Client: The target is a DapH/DapD/GlmU-related protein from Streptococcus pneumoniae: MTIQHHVTLGIKNDDRIIIGENCFIGAYAFILGNVKIGANSKIGAGTIVLHDVPDGSTVVNPVELKALASEANVQ

The starting design is an antibody Fv, numbered sequentially along each chain: VH: QVQLVQSGAEVKKPGASVKVSCKVSGYSVNGFVFHWVRQAPGKGLEWMGGFRPRADKAIYAQKFQGRVTMTEDTSTDTAYMELSSLRSEDTAVYYCATLIGGDSETTGLDPWGQGTLVTVSS VL: QSVVTQPPSVSAAPGQKVTISCSGSSSNIGSYVVSWYQQLPGTAPKLLIYDNNKRPSGIPDRFSGSKSGTSATLGITGLQTGDEADYYCGTYDSSIDDDVFGGGTKLTVL

How does it sit?

Consultant: Every structure and binding outcome here is computed, with no measurement behind it. In CDR-H3, VH Asp103 and Ser104 use their backbones to hydrogen-bond with target Lys42 and Ala45. VH Val33, His35 and Leu99 gather around target Tyr28, CDR-H2 covers target Phe30 and Ile48, and VH Tyr27 rests on target Val63. VL Tyr92 and Asp97 meet target His5 and His6.

Client: The first trial combines VH S28Q and G102K. Ser28 grazes target Lys66, while Gly102 skims target Gly44, Ala45, Val60 and Pro62. What happens?

Consultant: Predicted binding is weaker, and the antibody has no reliable placement. Lysine may crowd a spot that suits glycine, but the two mutations cannot be judged separately.

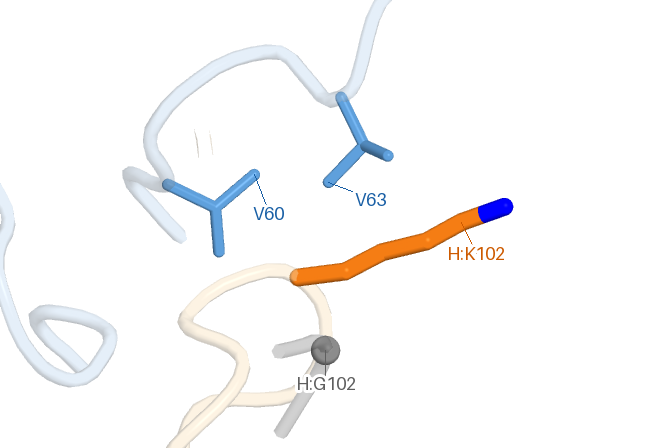
VH G102K is shown near target Val60 and Val63, with the old residue gray, the new one orange and the target blue. The close-ups each come from a single predicted structure, whose polar contacts are dashed; the discussion ignores those that don't recur across predictions.

Client: What about VH D103L, where the aspartate's backbone bonds to target Lys42?

Consultant: Computed binding goes down, with no dependable pose. Leucine has the same backbone groups, so the aspartate side chain may help shape the loop or offer useful negative charge near that lysine.

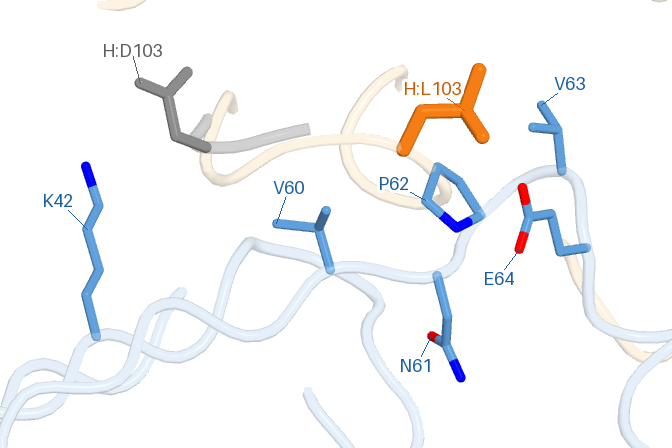
VH D103L is laid onto the earlier design's pose, near target Lys42 and Val60 through Glu64.

Client: VL Tyr92 lies against target His5. How does Y92D fare?

Consultant: It is inferior by the score, and its placement is uncertain. A short, charged side chain probably cannot replace the broad surface that a ring offers the histidine.

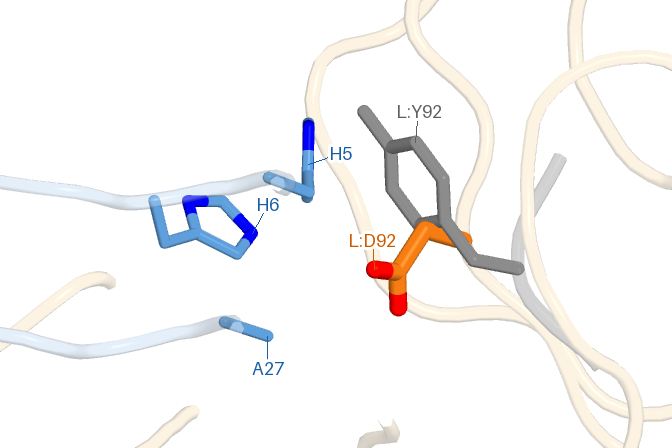
VL Y92D appears with target His5, His6 and Ala27.

Client: And VL Y92I at that same His5 contact, together with VH S104R, where serine shares a backbone hydrogen bond with target Ala45?

Consultant: Predicted binding is far weaker, and no convincing arrangement emerges. Arginine may be hard to accommodate where the backbones meet, and isoleucine lacks the ring, but how the loss divides between them is unknown.

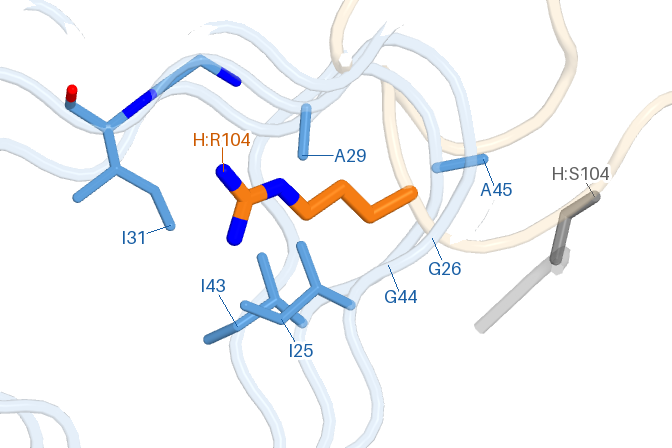
VH S104R is overlaid on the earlier design's pose, with target residues including Ile43, Gly44 and Ala45.

Client: Next come VH I59L and G102E. Ile59 contacts target His6, and Gly102 is the glycine skimming the patch around target Val60.

Consultant: Computed binding goes down, and the pose is too doubtful to read. Crowding at VH position 102 is again plausible, although the leucine could contribute.

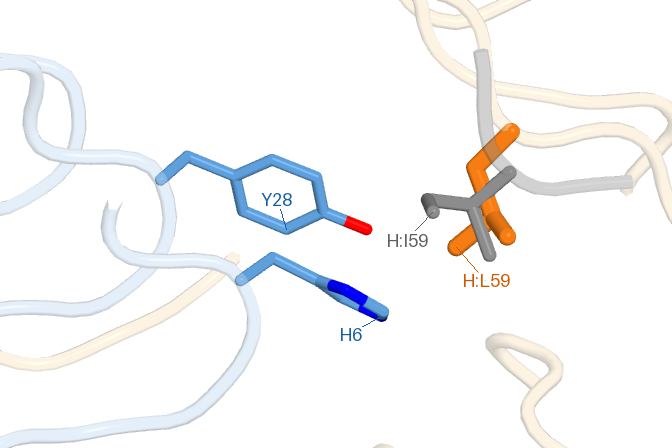
VH I59L is drawn beside target His6 and Tyr28.

Client: What of VH S104M with VL Y32N? The serine has its backbone bond to target Ala45, and the tyrosine brushes target Gln4 and His5.

Consultant: Predicted binding is about level, so neither is kept. Methionine preserves the backbone bond and lies along target Phe24, Lys42, Ile43 and Gly44, while asparagine only brushes His5. A long, uncharged side chain evidently fits at VH position 104, though the pair brings no net gain.

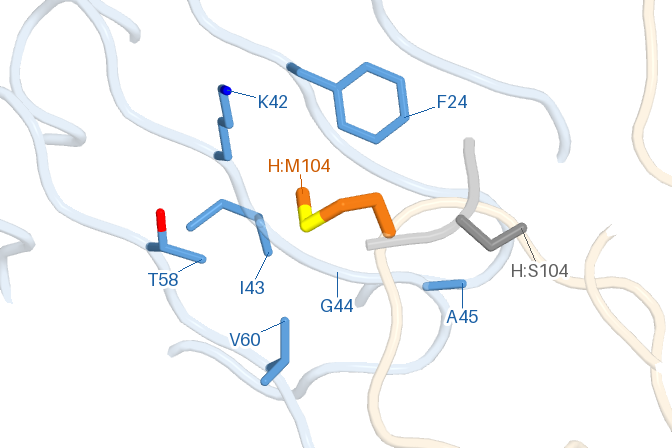
VH S104M is shown among target residues including Phe24, Lys42, Ile43, Gly44 and Ala45.

Client: VH Arg52 hydrogen-bonds to the backbone of target Gly46 and leans on Ile48. What does R52V do?

Consultant: Computed binding hardly moves, and arginine stays. Valine contacts target Phe30 instead. VH Ser28 gains a backbone bond with target Glu64, and VH Lys57 and Ile59 reach target Phe30 and Tyr28, respectively. Meanwhile VH Arg54 leaves Phe30 and VL Asp97 loses its bond to target His6. The gains and losses may cancel.

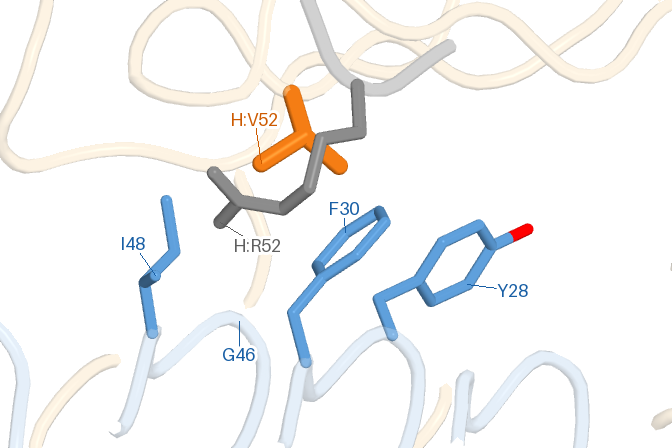
VH R52V appears with target Tyr28, Phe30, Gly46 and Ile48.

Client: How about VH G102R alone, at the glycine beside target Val60?

Consultant: The variant is inferior by the score and cannot be placed with confidence. This time the loss belongs to that position. All the replacements tried there are long and charged, with either sign, which suggests limited room or a need for glycine's flexibility.

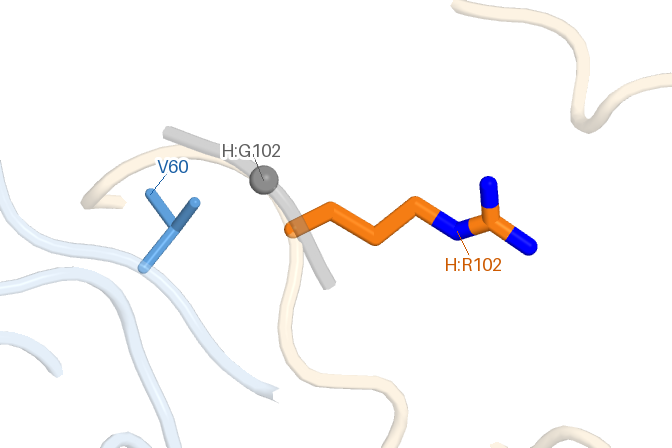
VH G102R is drawn with target Val60.

Client: VL Y92P and D97Y change both the ring on target His5 and the hydrogen-bond partner of target His6. What follows?

Consultant: Weaker predicted binding, without a trustworthy pose. Proline may distort CDR-L3, and tyrosine may be a poor substitute for a compact carboxylate, but either could be responsible. The starting design is still the current lead.

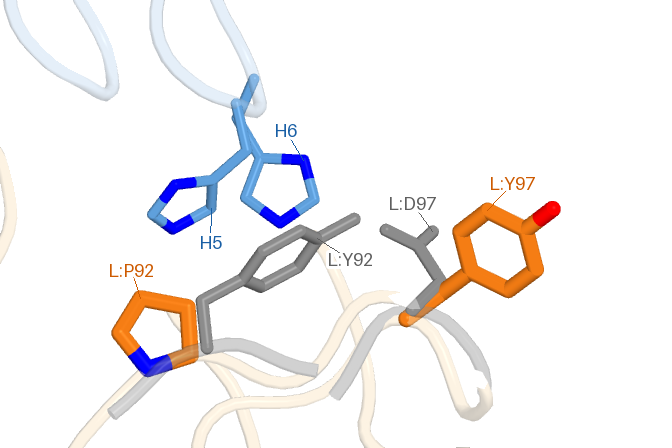
VL Y92P and D97Y are shown with target His5 and His6.

Client: VH Gly31 just reaches target Pro62. What does G31E give?

Consultant: Computed binding goes up, and this becomes the current lead. The glutamate makes only glancing contact with target Asn61 and Val63, which does not explain the gain.

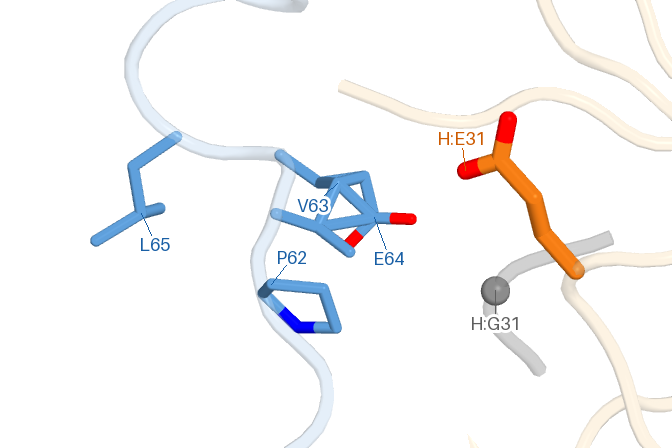
VH G31E appears beside target Pro62, Val63, Glu64 and Leu65.

Client: On that background, what if VL Y92W replaces the tyrosine against target His5?

Consultant: Predicted binding is weaker than the current lead's. Tryptophan still meets His5, but the pose shifts, and hydrogen bonds from VH Lys57 to target Thr8 and from VL Asp97 to target His6 disappear. The larger ring seems to displace the antibody, so size may matter here as well as aromatic character.

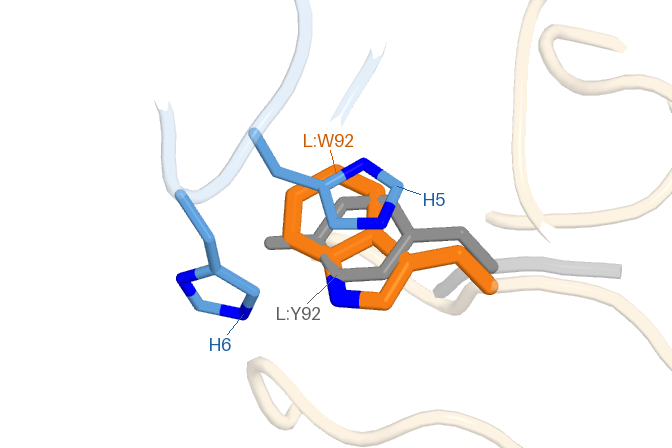
VL Y92W is drawn with target His5 and His6.

Client: Now take VH I59N with VL D99E. The isoleucine rests on target His6, and the aspartate is at the edge of contact with target His5 and Tyr28.

Consultant: The pair is superior by the score, and both join the current lead. Asparagine keeps the His6 contact, while glutamate hydrogen-bonds to His5 and Tyr28. The gain comes despite losing the VH Lys57 bond to target Thr8 and the VH Leu99 contact with target Ala45. Glutamate's extra methylene plausibly brings its carboxylate within reach, although neither mutation is tested alone.

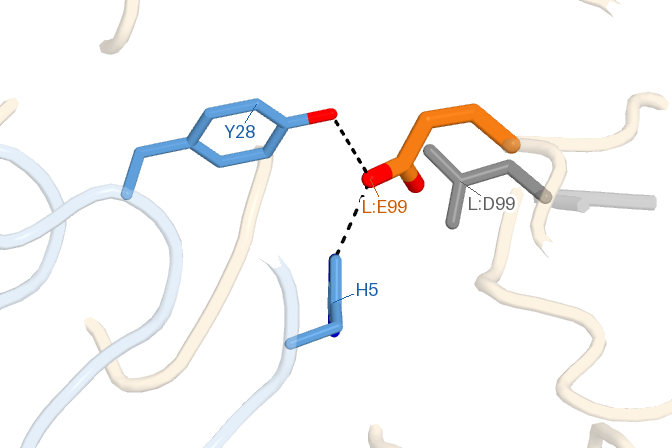
VL D99E is shown with target His5 and Tyr28.

Client: And VH E105D with VL S57K? Glu105 lies on target Phe24 and shares a backbone bond with target Ala27, while Ser57 grazes target Ala67.

Consultant: Computed binding is essentially unchanged, so the current lead stands. Aspartate keeps Phe24 and forms a salt bridge with target Lys42, but lacks the Ala27 bond. The new lysine skims target Ala67 and Ala69, and VH Leu99 regains target Ala45. The new contacts may merely repay the lost bond.

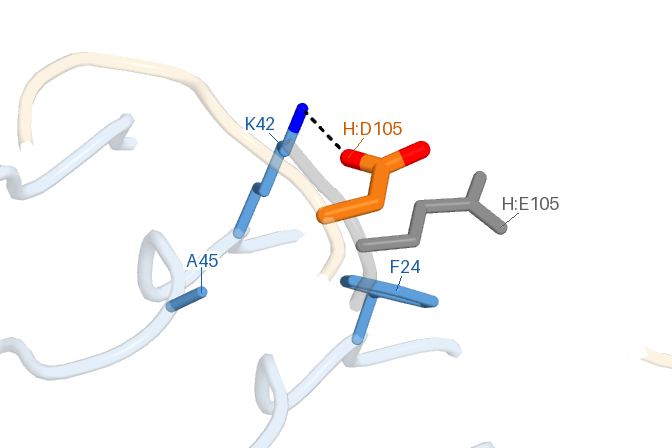
VH E105D appears with target Phe24, Lys42 and Ala45.

Client: VL Asp97 both presses against target His6 and hydrogen-bonds to it. What happens with D97A?

Consultant: Computed binding goes down. Alanine scarcely reaches His6, and VH Leu99 returning to target Ala45 does not make up for it. The aspartate's polar contact therefore looks useful, and it stays.

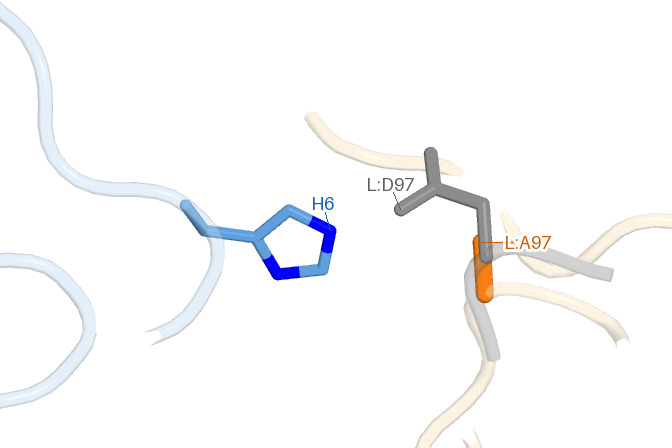
VL D97A is drawn beside target His6.

Client: VL Val33 has no consistent contact with the target. How does V33A compare?

Consultant: Predicted binding stays about the same, and the mutation is set aside. Alanine makes no lasting contact either, which probably explains the small consequence.

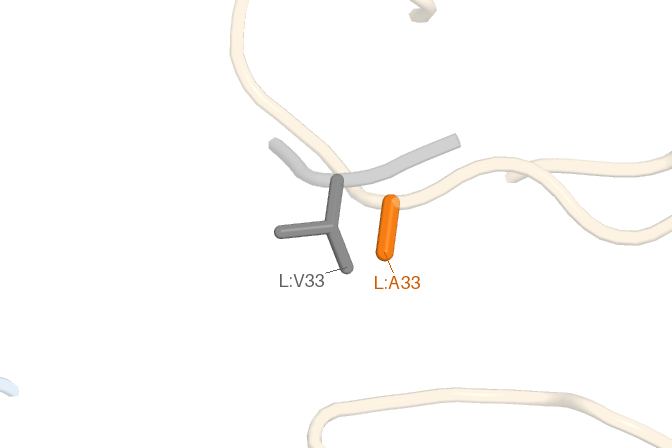
VL V33A is shown with no target residue close enough to draw.

Client: Suppose VL V33A comes with VH T107G, where the threonine sits against target Tyr28?

Consultant: Predicted binding is stronger, and both are carried forward. VL Ala33 remains out of steady contact, and the glycine only brushes target Ala45. Elsewhere in CDR-H3, however, VH Ile100 now rests on target Glu64, and the backbones of VH Gly101 and Gly102 hydrogen-bond to it. Glycine may free the loop to settle there. Since V33A alone changes little, T107G is the likelier cause, though the two could cooperate.

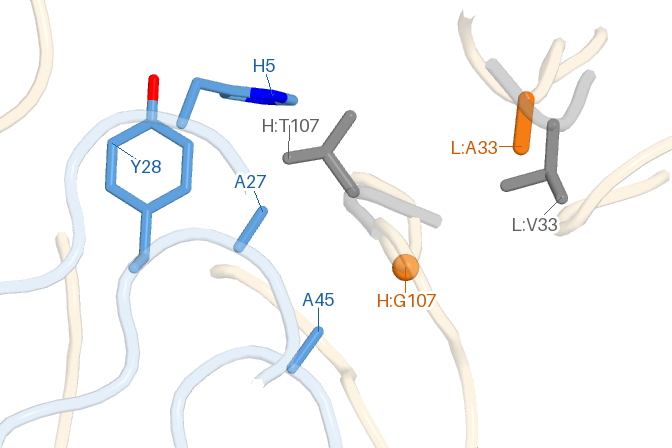
VH T107G and VL V33A appear with target His5, Ala27, Tyr28 and Ala45.

Client: Which design is best overall?

Consultant: The one carrying VH G31E, I59N and T107G with VL V33A and D99E. Its predicted binding is far stronger than the starting design's, and its interface is modelled with moderate confidence. Its sequence is: VH: QVQLVQSGAEVKKPGASVKVSCKVSGYSVNEFVFHWVRQAPGKGLEWMGGFRPRADKANYAQKFQGRVTMTEDTSTDTAYMELSSLRSEDTAVYYCATLIGGDSETGGLDPWGQGTLVTVSS VL: QSVVTQPPSVSAAPGQKVTISCSGSSSNIGSYAVSWYQQLPGTAPKLLIYDNNKRPSGIPDRFSGSKSGTSATLGITGLQTGDEADYYCGTYDSSIDDEVFGGGTKLTVL

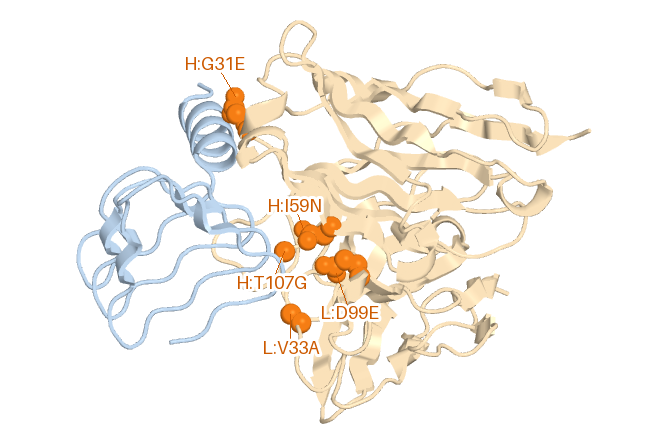
The whole final complex shows the target in pale blue and the binder in pale orange, with side chains that differ from the start as orange spheres.

Client: So what does this target want from a binder?

Consultant: The predictions favor a CDR-H3 whose backbone can bond to target Ala27, Lys42, Ala45 and Glu64, with glycine at VH positions 102 and 107 and aspartate at 103. Around target His5, His6 and Tyr28, they favor a tyrosine-sized ring at VL 92, aspartate at VL 97, and the longer glutamate at VL 99, accompanied by VH Asn59. Glutamate at VH 31 helps for unclear reasons, and ends up against target Val63 with VH Tyr27 and Phe32. VH Val33, His35 and Leu99 keep covering target Tyr28, though no trial tests them, and VH 52 accepts arginine or valine near target Phe30.

They disfavor long, charged residues at VH 102, leucine at VH 103, alanine at VL 97 and every tested variant that replaces VL Tyr92, especially the one that also carries VH S104R.